Interviewer: A lone histidine sits among glutamates and aliphatic side chains at this site on HypA, a hydrogenase maturation factor from Chroococcales.

The target is: MHEISLMEETLTIILETAQKENAVKIHRLNMRIGAVSGVVPEALQFAFDVTTQGTIAADAQLNIELVPTLCHCTECNRKFAPIDIIYQCECGSLNNKIIQGKEIEIVSLEIS

The starting minibinder is: VEVEEVDEEVEVPEGRRALALRLRWDERGRLRPRAPYIKRPGGRYRRSRRLLDFLRREIRRRARLQ

Predicted structure:
């Protein structure tokens, strides 16, 4: 459900952009999706396959770059990648901020 | 837009163009543009004021529908 709505919104933007640029076909859509964004890449791919039918993007490839989670420890200023769901720095602190991994980004289109 | 900047490692196939939209949803669900550009085969990319203005208008229109 969330991925379908996200893709519908994305498709509206990319189709209008392609039309403005006088494109006859969209060949590729590149997106960046953070590991803790709440967006499931496989569900996003399914949404893409369904929502593009009947459009100039019907034969386009969706490329998803998964962005790993990175945290910044506010105690010792180290950056660390959490292990599974454990958001603990090597120094033992639980005080951190997620600085990467929440991205939902429409990066680029390839058109003709 | 006449400003030239090269940050592209991906080649664009003949007969195609790459539109770098660079749109990101923030944590509040708002869409934010960041200096979009167009790249053609064998050429350098160019920032596009026309594309930026278009994306800003579309983002504002979307916000009003929410």
């Amino acid at each position: 459900m969330h991925e379908i709505s996200l893709m519908e919104e994305t498709l509206t933007i990319i189709l209008e952009t392609a039309q403005k640029e006088n494109a006859v076909k969209i060949h590729r859509l590149n997106m960046r999706i953070g590991a803790v964004s709440g967006v499931v890449p496989e569900a996003l791919q399914f949404a893409f396959d369904v929502t593009t039918q009947g459009t100039i993007a019907a034969d386009a490839q969706l490329n998803i770059e998964l962005v790993p989670t990175l945290c910044h420890c506010t105690e010792c200023n180290r950056k660390f990648a959490p292990i599974d769901i454990i958001y603990q720095c090597e120094c033992g602190s639980l005080n951190n901020k997620i600085i990467q991994g929440k991205e939902i980004e429409i990066v680029s289109l390839e058109i003709s | 837009v006449e400003v030239e900047e090269v940050d592209e490692e991906v080649e664009v196939p003949e007969g195609r163009r790459a539109l770098a939209l660079r749109l990101r949803w923030d944590e509040r669900g708002r869409l934010r543009p960041r200096a979009p550009y167009i790249k053609r085969p064998g050429g350098r990319y160019r920032r596009s004021r026309r594309l930026l203005d278009f994306l800003r208008r579309e983002i504002r229109r979307r916000a009003r529908l929410q």

How do they meet?

Designer: Every structure here, and every gain, loss or tie, is a computed estimate rather than a measurement. Binder residues 17 to 25 pair backbone to backbone with the target strand from I104 to I111. Binder R16 meets that histidine, H27, and a binder helix lies against the target's helix.

Interviewer: Is the interaction likely to be reinforced by P13A, P33A and E58A?

Designer: No, likely left as is. Loop residue 13 loses most of its contact with target E110, and loop residue 33 has no lasting contact either way. Helix mutation E58A removes a negative charge near target E16, so small effects may cancel.

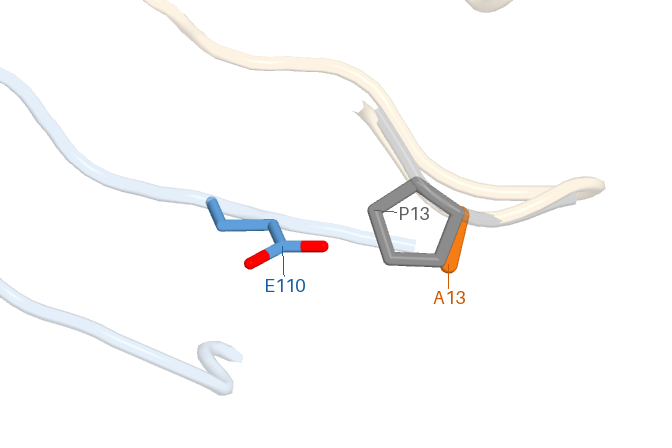
P13A near target E110, with the old side chain gray, the new one orange and the target blue. Throughout, dashed lines are the polar contacts of just the one model drawn; some don't hold up in repeat predictions, and the text doesn't count them.

Interviewer: How's binding affected by P13E and R24T?

Designer: It isn't, really, in the prediction. Position 13 lets go of target E110, while strand position 24 trades its salt bridge with target E105 for a hydrogen bond to the backbone of target I104.

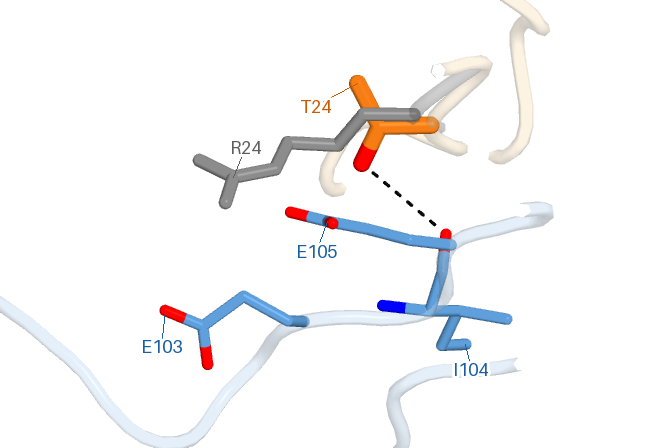
R24T beside target E103, I104 and E105.

Interviewer: In which direction do P13K and R17F push binding?

Designer: Downward, as modelled. On the strand, F17 keeps the backbone bond to target I111 but loses the packing there, along with arginine's salt bridge and hydrogen bond to target E21. K13 also loses target E110, so neither mutation can be singled out.

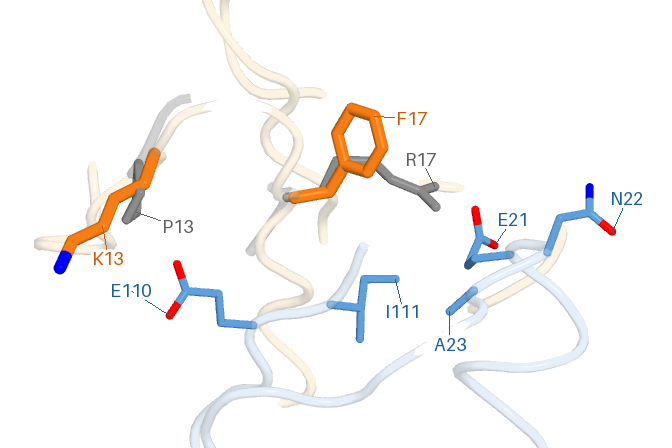
R17F and P13K with target E21, E110 and I111.

Interviewer: Any binding benefit from G15A, R16K and R22K?

Designer: None. They're a large predicted liability, and the binder can't be placed reliably. Loop residue R16 normally holds target H27 and E110, contacts lysine may not reproduce. Losing G15 could also strain the loop, while R22 belongs to the paired strand. The cause remains uncertain.

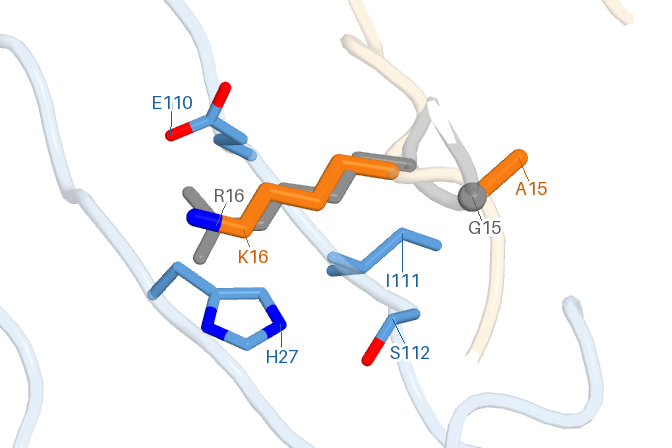
R16K and G15A with target H27, E110, I111 and S112.

Interviewer: Is L23M likely to reinforce the interaction?

Designer: No, likely to undermine it. This strand residue keeps its backbone bond to target I106, but its side chain leaves I106 for target I13. Binder R62 also stops packing against target E9. Branched leucine probably fits against the strand better than flexible methionine.

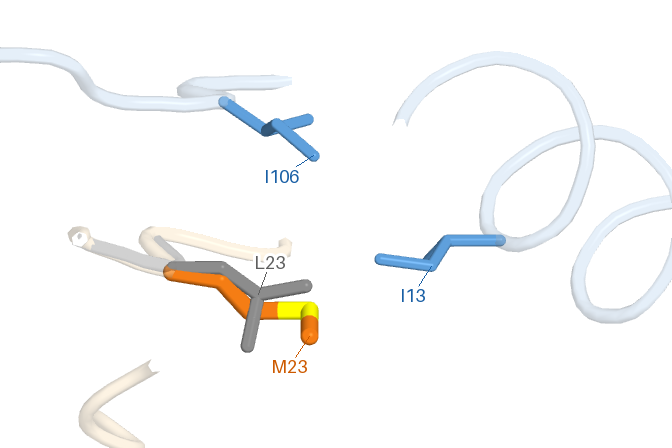
L23M with target I13 and I106.

Interviewer: How's binding affected by R34K and F54H?

Designer: Hardly at all, by prediction. Loop position 34 loses its salt bridge to target E105. On the helix, H54 lies against target E16, T17 and K20 as phenylalanine does, and adds hydrogen bonding to T17. Gain and loss may offset each other.

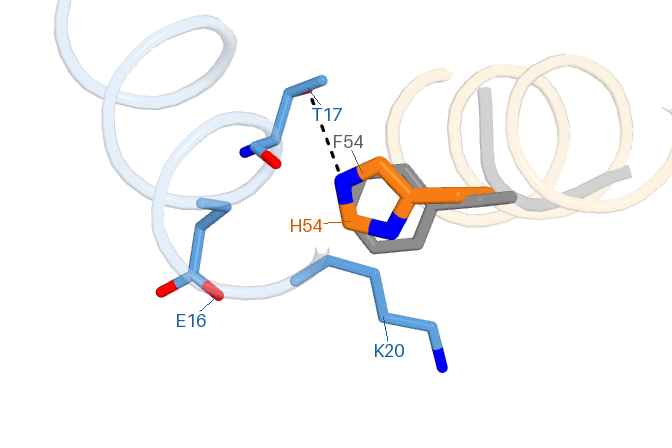
F54H with target E16, T17 and K20.

Interviewer: Which way do R16Y, R17Y and L19W push binding?

Designer: Steeply downward in the prediction, with no dependable arrangement of the complex. L19 nestles against target E21, L109 and I111, where tryptophan may be too bulky. The tyrosines also remove the charges that pair with target E110 and E21.

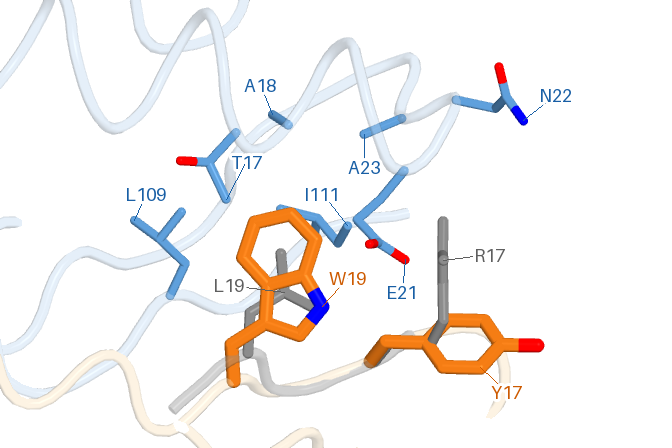
L19W and R17Y with target E21, L109 and I111.

Interviewer: Any binding benefit from R61L?

Designer: No benefit or harm is expected. Helix residue R61 only grazes target E16, and leucine finds no lasting partner. The starting design is still the running best.

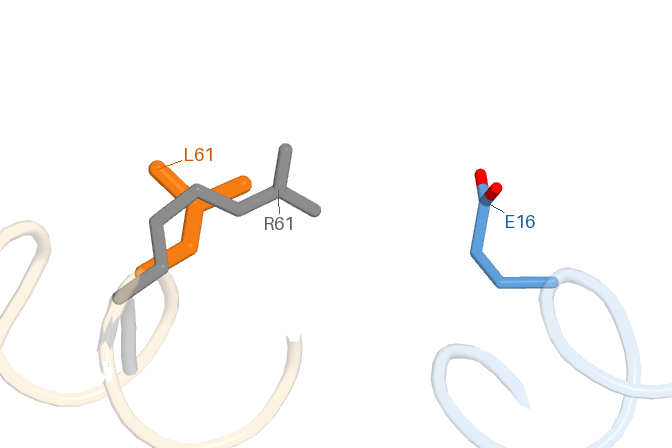
R61L near target E16.

Interviewer: Is the interaction likely to be reinforced by R16H, R17I and R22F?

Designer: Yes, likely by a lot, and this design becomes the running best. H16 rests against target H27, E110 and S112, with a hydrogen bond to E110 replacing the salt bridge. I17 gives up target E21 but keeps its backbone bond and packing with target I111. F22 retains the strand pairing and adds packing against target V107. Covering that nonpolar side chain plausibly helps, though the credit belongs to the three mutations together.

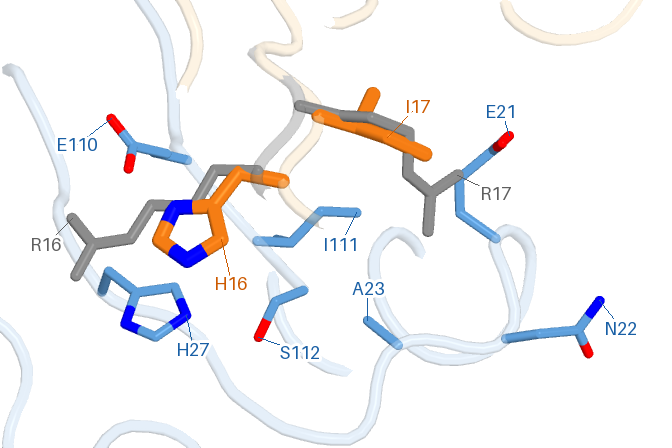
R16H and R17I with target E21, H27, E110, I111 and S112.

Interviewer: How's binding affected by E58N?

Designer: It's predicted to be much the same. Asparagine replaces the like-charge encounter with target E16 by a hydrogen bond. That looks favorable, and the contacts don't explain why it brings nothing.

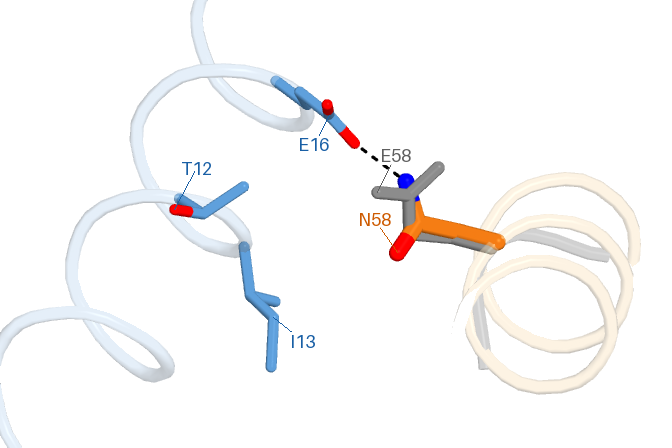
E58N with target T12, I13 and E16.

Interviewer: In which direction do I17V, I38L and L51D push binding?

Designer: Far downward, as computed, leaving no trustworthy placement. Valine shortens the side chain against target I111, while strand residue I38 only brushes target E21. Helix residue L51 skirts target T17 and E21, so aspartate there might repel E21 or unsettle the binder's fold.

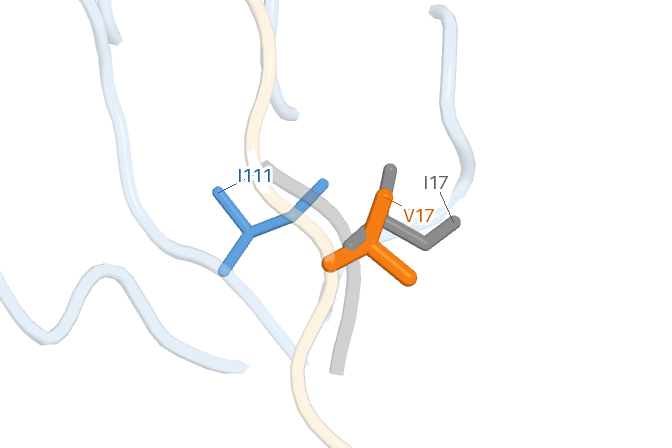
I17V beside target I111.

Interviewer: Any binding benefit from A18V?

Designer: Yes, a predicted benefit, and it joins the running best. Alanine scarcely reaches target L109 and E110, whereas valine packs against E110. Its branched side chain also suits a strand, which may steady the pairing.

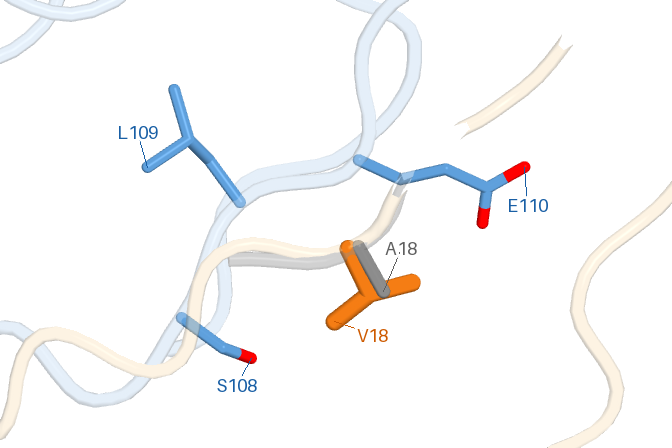
A18V with target S108, L109 and E110.

Interviewer: Is L55I likely to reinforce the interaction?

Designer: No, likely to leave it as is. This helix residue is peripheral: leucine brushes target I13 and T17, and isoleucine only T17.

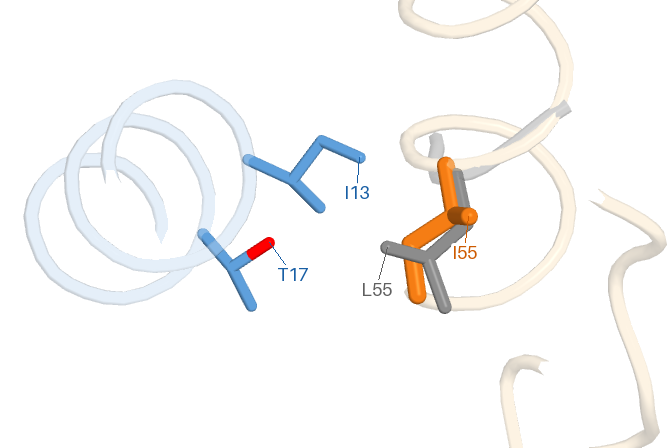
L55I near target I13 and T17.

Interviewer: How's binding affected by E14P?

Designer: It isn't appreciably, as modelled. Neither residue at this loop position holds the target. Binder R24 loses its salt bridge to target E105 without evident cost.

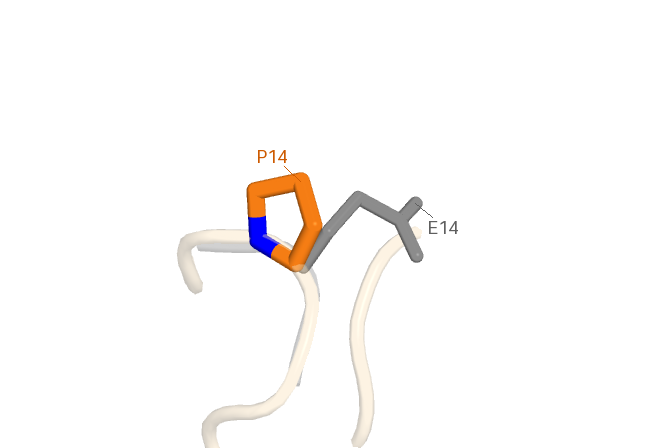
E14P, with no target residue near enough to draw.

Interviewer: Which way do E58I and R62L push binding?

Designer: Upward, by prediction, and both enter the running best. Position 58 exchanges a like charge near target E16 for packing against target I13. Position 62 shifts from target T12 to E9 and I13. Binder L23 now reaches I13 too, as binder L31 leaves it, and binder R61 forms a salt bridge with target E16. A nonpolar cluster around target I13 is a plausible reason for the pair's gain.

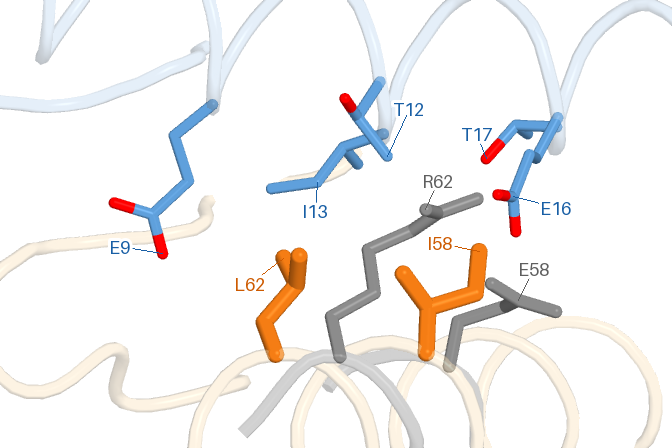
R62L and E58I with target E9, T12, I13 and E16.

Interviewer: Any binding benefit from I17H and I58R?

Designer: None. They're a predicted liability. H17 keeps the backbone bond to target I111 and packs against it. R58 abandons target I13 for a salt bridge with target E16, while binder R61 loses its own bridge there. Binder L23 and L62 lose target I13 and E9, respectively. The thinned cluster may be the cost, although H17 could contribute.

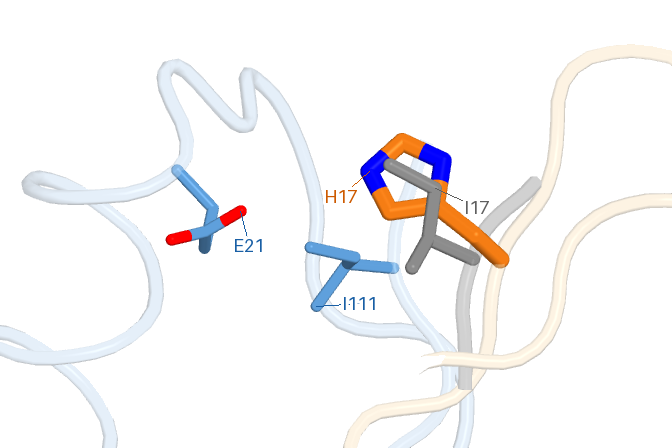
I17H with target E21 and I111.

Interviewer: Which design is best overall?

Designer: The one carrying R16H, R17I, A18V, R22F, E58I and R62L. It's predicted to bind far better than the start, with a confidently modelled interface.

Its sequence is: VEVEEVDEEVEVPEGHIVLALFLRWDERGRLRPRAPYIKRPGGRYRRSRRLLDFLRRIIRRLARLQ

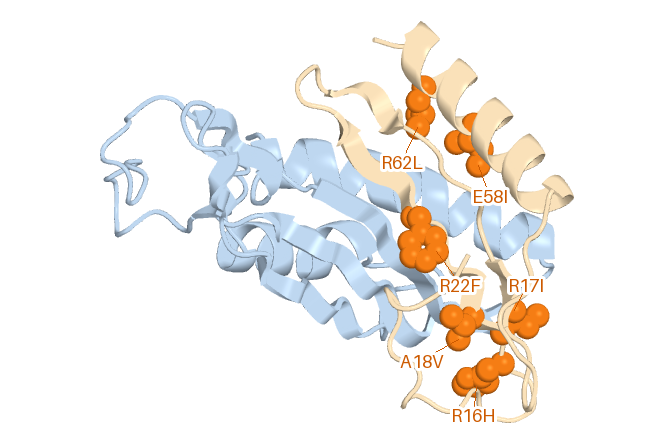
The final complex, with the target pale blue, the binder pale orange and the mutated side chains as orange spheres.

Interviewer: What does this target want from a binder?

Designer: The predictions favor backbone pairing along target I104 to I111, lined with mostly nonpolar side chains. That means branched residues at binder 17 and 18, L19 and L21 against target L109, F22 over target V107, and L23 and W25 against target I106. At one end, binder H16 fits against target H27 and E110.

On the binder helix, they favor aliphatic residues at 58 and 62 around target I13, with a ring at 54 lying over target E16, T17 and K20. Only A18V shows its benefit alone, and the other gains come in groups.

They disfavor methionine at 23, and the combinations that put aromatic residues at 17, tryptophan at 19, aspartate at 51 or arginine at 58. Even the conservative-looking set of G15A, R16K and R22K fares badly. Designs that add polar contacts to the target helix show no predicted gain, while every improved design adds nonpolar packing and preserves the strand pairing.